# Editing a nanobody against an Archaeoglobus TnsA domain protein

We start with a 124-residue nanobody that sits against its target mainly through CDR3, with a little help from CDR1. That target is a TnsA endonuclease N-terminal domain-containing protein from Archaeoglobus sulfaticallidus PM70-1.

Target: MPKSRRSLLKQTEHDEAVKKLASRYRRQHPSATVYADASGFLKPRMIGSHRPDIIVVFRNGRGRIIEIETEDTINTEHARAQARSFRGYANLKGFRFDVFLAENIV

Starting nanobody: QVQLQESGGGLVQAGGSLRLSCAASGRTSSRNAMGWFRQAPGKEREFVATVSGLFGTTVYADFVKGRFTLSRDNAKNMVYLQMNSLKPEDTAVYYCGASLGTGPAEYGEYYDYWGQGTQVTVSS

In silico complex, binder last:
């Protein structure tokens, strides 16, 4: 069987959302540094065994770590494990971690 | 893409109550976090309250705990701020905001859309 069209469509939706959201942050917050796992951006650092989709560092020193999920992945154990890791790192750095839904972005 | 319209502001005597409403239209989702901020003349916009996009987890600024209650009606795309025991220090323009994120957000830079604001004036 070829790869599922649904799985491919959800990955495309995710990747488009990462780029669209990162670009929005760059436009709306020109003094912030935006890292994104998308073309045209420096990649976010690894946090534990995972790379978050987006890290935004604002001029005032606040930061946001963002993971983008689709409806089919947001409640998975994999997503929860990533969230625990990223939230732990965010708390250590005085940042905030949040999950975004791709379908709300694209 | 999302429009927010606040209502319910006005003039009230100290000790009184007001209920602010925020109507969301456009491409909105119950998964978006929403919140209230306020700004008095000459001051920075400050966080008042936020509610998460799912299940209504709420967070309040320390100065408003116990006096203000934030609620959400997803069927109507409305968020409400019930303000009781109002003080002159609560006088400000109150802004509704919406975030594309799902979790509660206490910082203004996390919000993607803002309303025009509604004036609340509390006289002694």
């Amino acid at each position: 069987m070829p790869k599922s069209r649904r799985s491919l469509l959800k990955q495309t939706e995710h990747d488009e959302a990462v780029k669209k959201l990162a670009s929005r942050y760059r436009r709306q917050h020109p003094s912030a540094t935006v890292y994104a796992d998308a073309s045209g951006f420096l990649k976010p650092r690894m946090i534990g065994s995972h790379r978050p989709d987006i890290i935004v560092v604002f001029r005032n020193g606040r930061g946001r770590i963002i993971e983008i999920e689709t409806e089919d992945t947001i409640n998975t154990e994999h997503a929860r494990a990533q969230a625990r890791s990223f939230r732990g790192y965010a708390n250590l750095k005085g940042f905030r971690f949040d999950v975004f839904l791709a379908e709300n972005i694209v | 893409q999302v429009q927010l319209q606040e209502s319910g502001g006005g003039l009230v005597q100290a000790g009184g109550s007001l209920r602010l409403s925020c109507a969301a239209s456009g491409r909105t989702s119950s998964r978006n976090a929403m919140g209230w901020f306020r700004q008095a003349p000459g001051k920075e916009r400050e966080f008042v309250a936020t509610v998460s996009g799912l299940f209504g987890t709420t967070v309040y600024a320390d100065f408003v705990k116990g006096r203000f209650t934030l609620s959400r009606d997803n069927a109507k795309n409305m968020v409400y701020l019930q303000m009781n025991s109002l003080k002159p220090e609560d006088t400000a323009v109150y802004y509704c905001g919406a975030s594309l994120g799902t979790g509660p957000a206490e910082y203004g830079e996390y919000y993607d859309y803002w309303g025009q604001g509604t004036q609340v004036t509390v006289s002694s």

Numbering is sequential along each chain, not by an antibody scheme. Every structure and effect here is computed, and none is measured.

CDR3 hydrogen-bonds to the target strand at Asp98 and Val99, lies over target Phe58 and Phe100, and meets target Arg24, Arg62, Arg64 and Arg96. From CDR1, Arg31 reaches target Glu71. This design is our first baseline.

## p.Gly101Leu

Binder Gly101, in CDR3, grazes target Arg64, Asp98, Val99 and Phe100. With leucine there, predicted affinity decreases sharply. The mutant has no reliable pose, perhaps because the loop needs glycine's small size or backbone freedom.

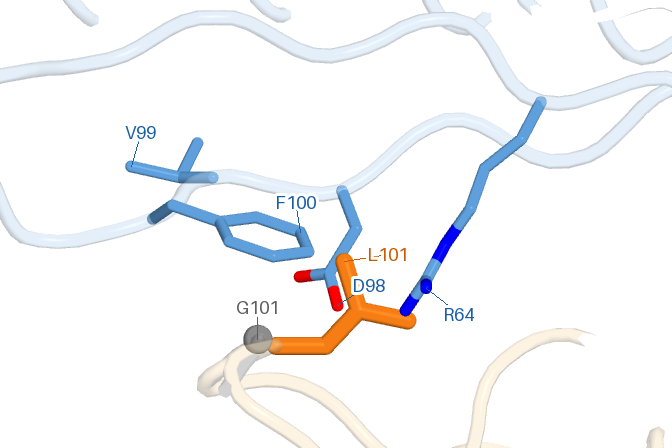
The p.Gly101Leu mutant overlaid on the baseline pose by target Arg64, Asp98, Val99 and Phe100, with the old side chain gray, the new orange and target residues blue. Here and below, any dashes link polar atoms that lie close in one sampled model; the text goes by what most predictions agree on, which may be fewer bonds.

## p.Thr102Ile

Next door, binder Thr102 hydrogen-bonds to target Asp98 and the Val99 backbone. The predicted effect of isoleucine is negative. It only skims the strand, and binder Arg31 loses its contacts too. The missing hydroxyl probably matters.

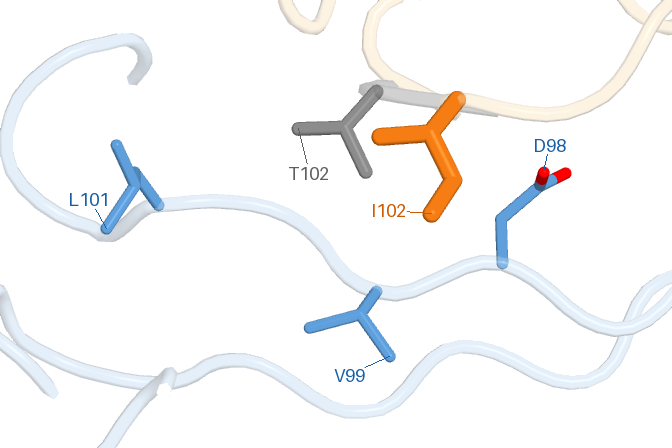
The p.Thr102Ile edit beside target Asp98, Val99 and Leu101.

## p.Asn32Gly

In CDR1, binder Asn32 brushes target Asn104. Swap in glycine, and predicted affinity decreases. Binder Ser29 gains a hydrogen bond to Asn104, but binder Asp112 loses its salt bridge to target Arg24. The effect may be indirect, through loop shape.

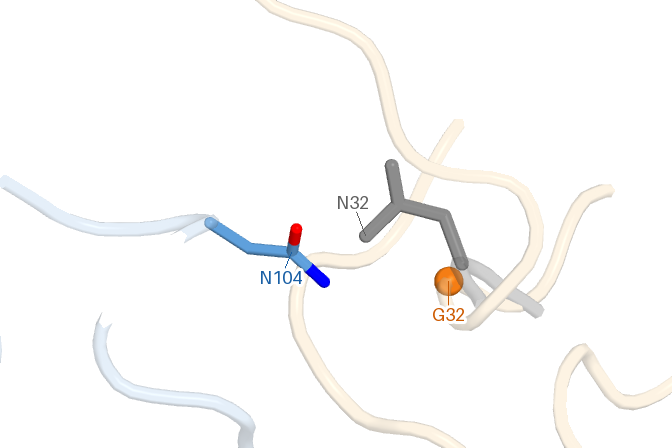
The p.Asn32Gly edit near target Asn104.

## p.Leu100Phe

Binder Leu100, in CDR3, rests against target Arg24 and Phe100. Phenylalanine has a negative predicted effect. The ring meets target Phe100, Asn104 and Ile105, but the pose shifts and binder Arg31 loses its contacts. The larger group may fit less comfortably.

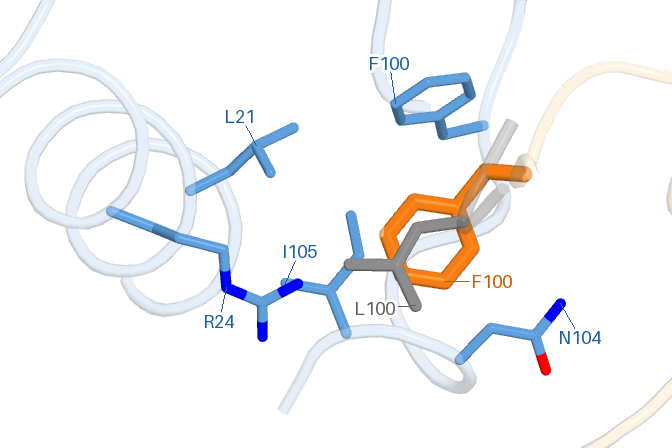
The p.Leu100Phe edit among target Leu21, Arg24, Phe100, Asn104 and Ile105.

## p.Asn32Tyr

Back at binder Asn32, with its faint touch on target Asn104, we try tyrosine. Predicted affinity increases, and this mutant becomes the baseline. The ring hardly engages the target. Binder Ser29 gains a hydrogen bond to Asn104, but it also does so with glycine, so the contacts leave the gain unexplained.

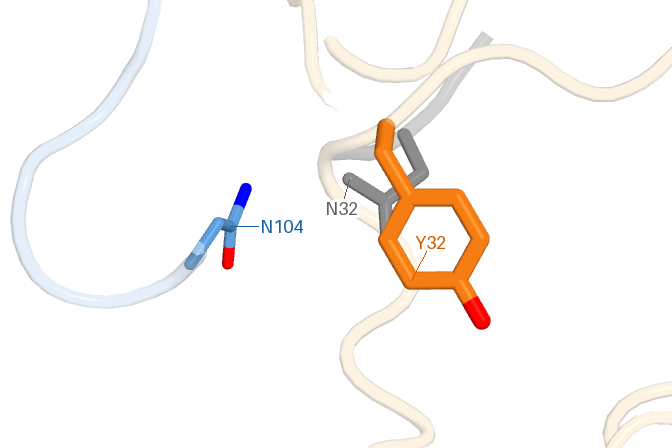
The p.Asn32Tyr edit near target Asn104.

## p.Thr102Ile with Tyr32 in place

Binder Thr102 now hydrogen-bonds to the target Val99 backbone and leans on Val99 and Leu101. Isoleucine again decreases predicted affinity. It keeps the main-chain pairing and adds contact with target Ile74, which apparently cannot repay the lost side-chain hydrogen bond.

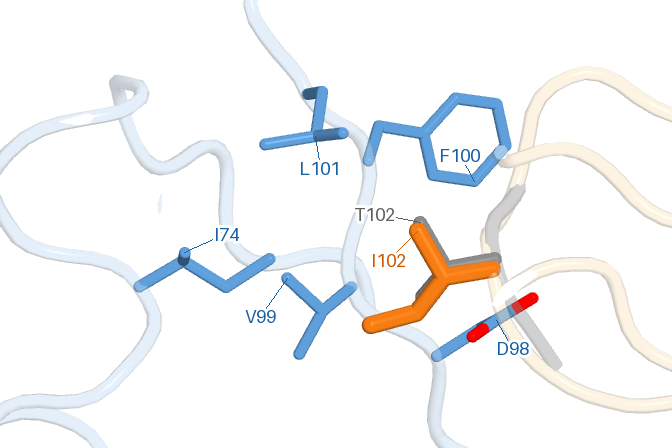
The p.Thr102Ile edit with target Ile74, Asp98, Val99, Phe100 and Leu101.

## p.Tyr111Thr

Binder Tyr111, in CDR3, only just reaches target Gln28. For threonine, the predicted effect is negative. It makes no lasting target contact. So little is lost at the interface that the ring may instead be supporting the loop.

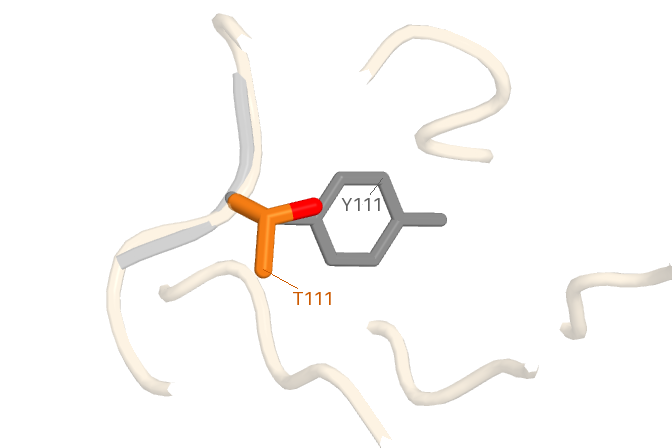
The p.Tyr111Thr edit, with no target residue close enough to draw.

## p.Ser99Ala

In this baseline, binder Ser99 in CDR3 lightly touches target Arg64. Alanine brings a large decrease in predicted affinity, and no dependable pose emerges. Serine hydrogen-bonds to Arg64 in the starting design, so its hydroxyl may help position the loop.

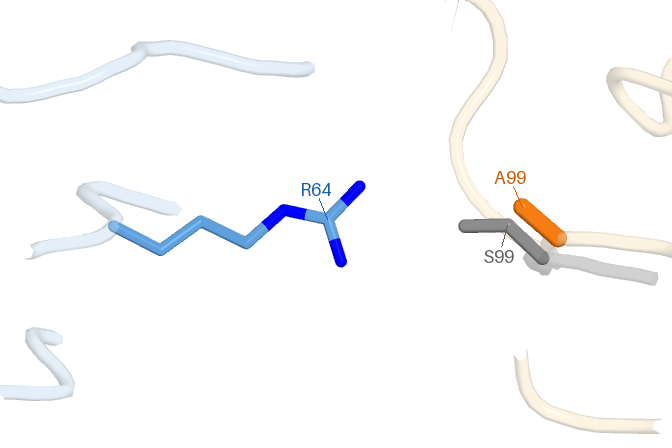
The p.Ser99Ala edit near target Arg64.

## p.Arg31Ser

Binder Arg31 forms a salt bridge with target Glu71, lies against Leu101 and hydrogen-bonds through its backbone to Asn104. With serine, predicted affinity is essentially unchanged, and we keep arginine. Serine hydrogen-bonds to Asn104, which may offset the lost salt bridge.

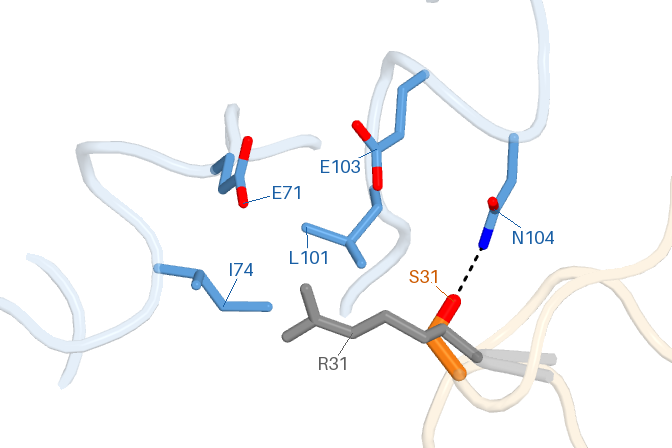
The p.Arg31Ser edit among target Glu71, Ile74, Leu101, Glu103 and Asn104.

## p.Tyr110Met

Binder Tyr110, in CDR3, nestles against target Phe58, Arg64 and Arg96, hydrogen-bonding to the Gly63 backbone and, through its own backbone, to Arg64. The predicted effect of methionine is strongly negative. Only the packing against Arg64 survives. A flexible chain is probably a poor substitute for a flat ring among arginines.

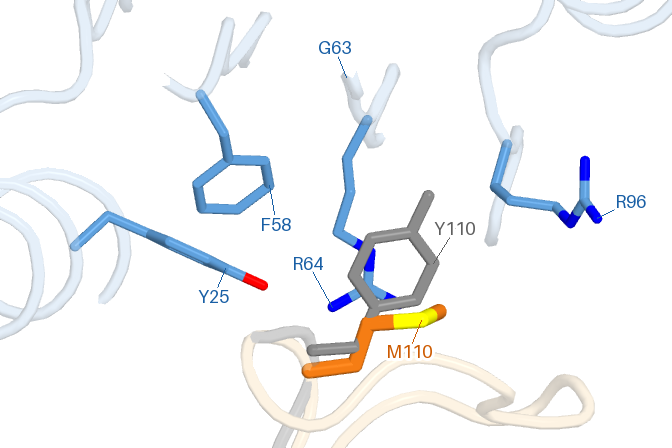
The p.Tyr110Met edit among target Tyr25, Phe58, Gly63, Arg64 and Arg96.

## p.Arg31Met

We return to binder Arg31, which touches target Glu71, Leu101 and Asn104. Predicted affinity decreases steeply with methionine, and the pose becomes uncertain. Since serine is tolerated, lost charge alone cannot explain this. The site may want a polar side chain.

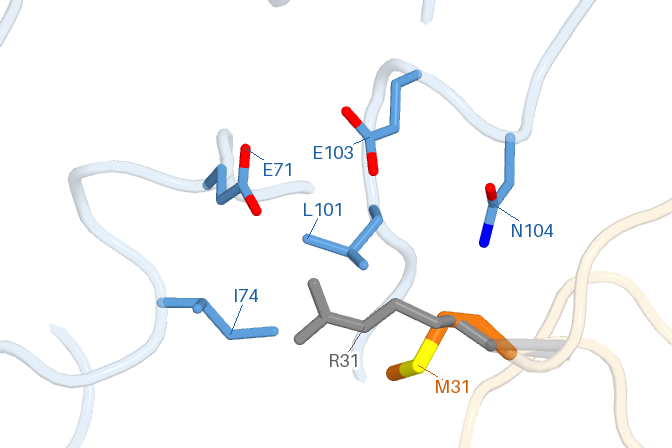
The p.Arg31Met edit among target Glu71, Ile74, Leu101, Glu103 and Asn104.

## p.Leu100Phe with Tyr32 in place

Here binder Leu100 sits against target Phe100. Phenylalanine once more has a negative predicted effect. The ring touches target Arg24 and Ile105 as well, so extra contact does not seem to mean a better fit.

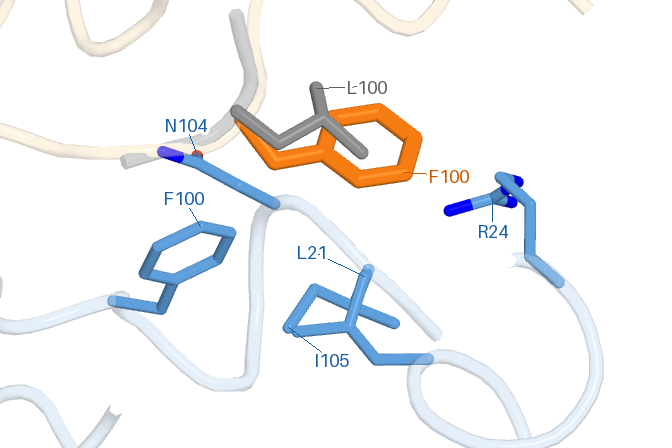
The p.Leu100Phe edit with target Leu21, Arg24, Phe100, Asn104 and Ile105.

## p.Tyr32Val

Binder Tyr32 has only glancing contact with target Asn104. Make it valine, and predicted affinity decreases greatly, with no credible pose. Direct contacts do not account for this, though branching near the backbone might disturb CDR1.

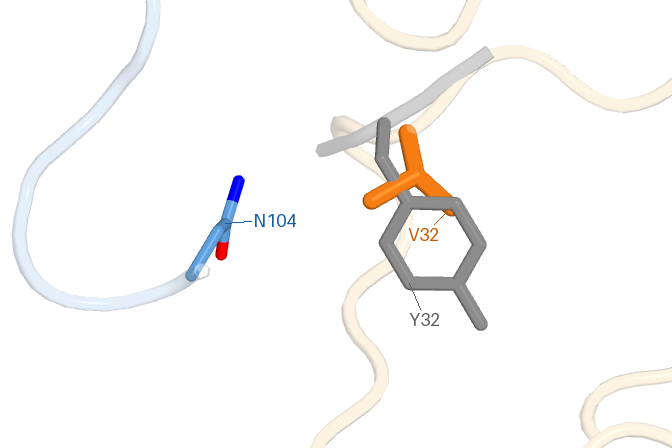
The p.Tyr32Val edit near target Asn104.

## p.Arg31Gln

Now glutamine replaces binder Arg31, the partner of target Glu71, Leu101 and Asn104. The predicted effect is negative. Only the Leu101 contact remains. Polarity alone seems insufficient, as glutamine makes neither arginine's salt bridge nor serine's hydrogen bond.

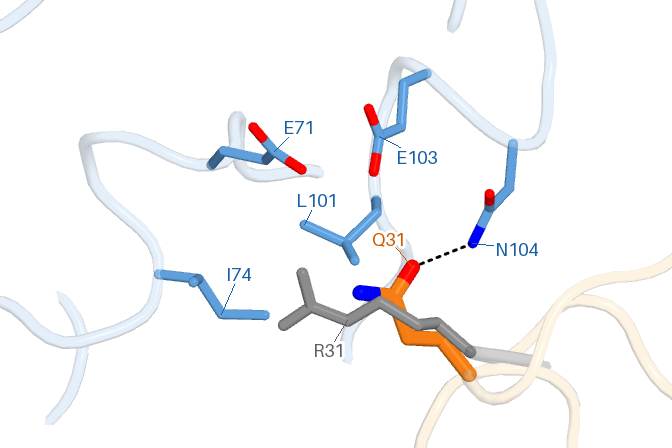
The p.Arg31Gln edit among target Glu71, Ile74, Leu101, Glu103 and Asn104.

## p.Leu100Thr

Binder Leu100, resting on target Phe100, becomes threonine. We see a large decrease in predicted affinity and no trustworthy pose. Threonine is probably too short and polar to cover that aromatic surface, so leucine looks the best match of the three.

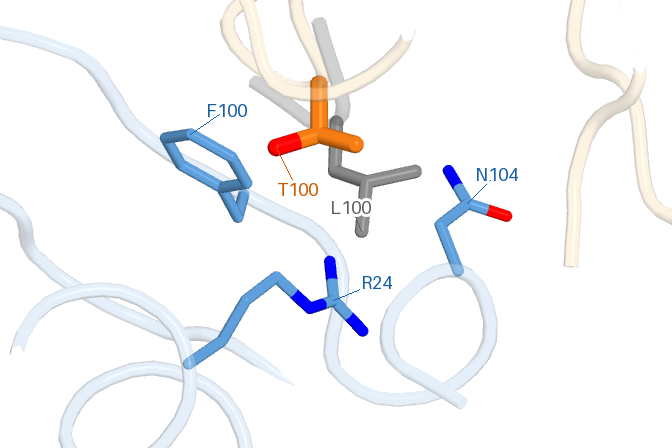
The p.Leu100Thr edit beside target Arg24, Phe100 and Asn104.

## p.Tyr110Phe

Binder Tyr110 sets its ring against target Phe58, Arg64 and Arg96, with a hydrogen bond to the Gly63 backbone. With phenylalanine, predicted affinity increases, giving us a new baseline. The Gly63 bond goes, the ring contacts and backbone bond to Arg64 stay, and binder Glu109 now leans on target His29. The ring seems to be what counts, and it may settle better without the hydroxyl.

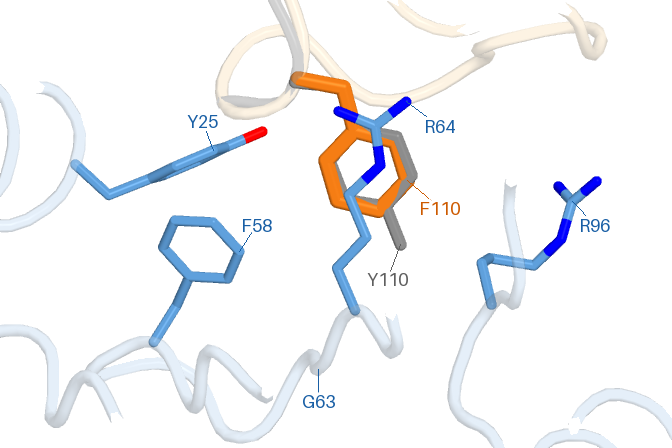
The p.Tyr110Phe edit among target Tyr25, Phe58, Gly63, Arg64 and Arg96.

## The resulting design

The best design carries p.Asn32Tyr/p.Tyr110Phe. Its predicted affinity is far higher than at the start, and its interface is modelled with confidence.

Final nanobody: QVQLQESGGGLVQAGGSLRLSCAASGRTSSRYAMGWFRQAPGKEREFVATVSGLFGTTVYADFVKGRFTLSRDNAKNMVYLQMNSLKPEDTAVYYCGASLGTGPAEYGEFYDYWGQGTQVTVSS

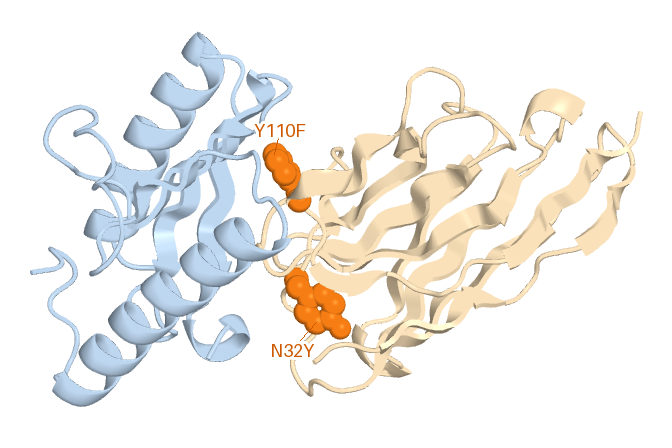
The whole complex, target pale blue and nanobody pale orange, with the changed side chains as orange spheres.

## What this target wants

The predictions favor a CDR3 that follows the target strand from Asp98 to Phe100, with serine at binder position 99, leucine at 100, glycine at 101 and threonine at 102. They favor a ring at 110, phenylalanine over tyrosine, against target Phe58, Arg64 and Arg96. Binder Glu106, Glu109 and Asp112 pair with target Arg96, Arg62 and Arg24 respectively, although no mutant tests them.

In CDR1, the predictions favor arginine or serine at 31. Tyrosine does best among the residues tried at 32 and 111, despite little target contact.

They argue against adding bulk at binder 100 or 101, removing the hydroxyl at 99 or 102, and giving up the ring at 110 or 111. Threonine at 100, methionine or glutamine at 31, and glycine or valine at 32 are also disfavored.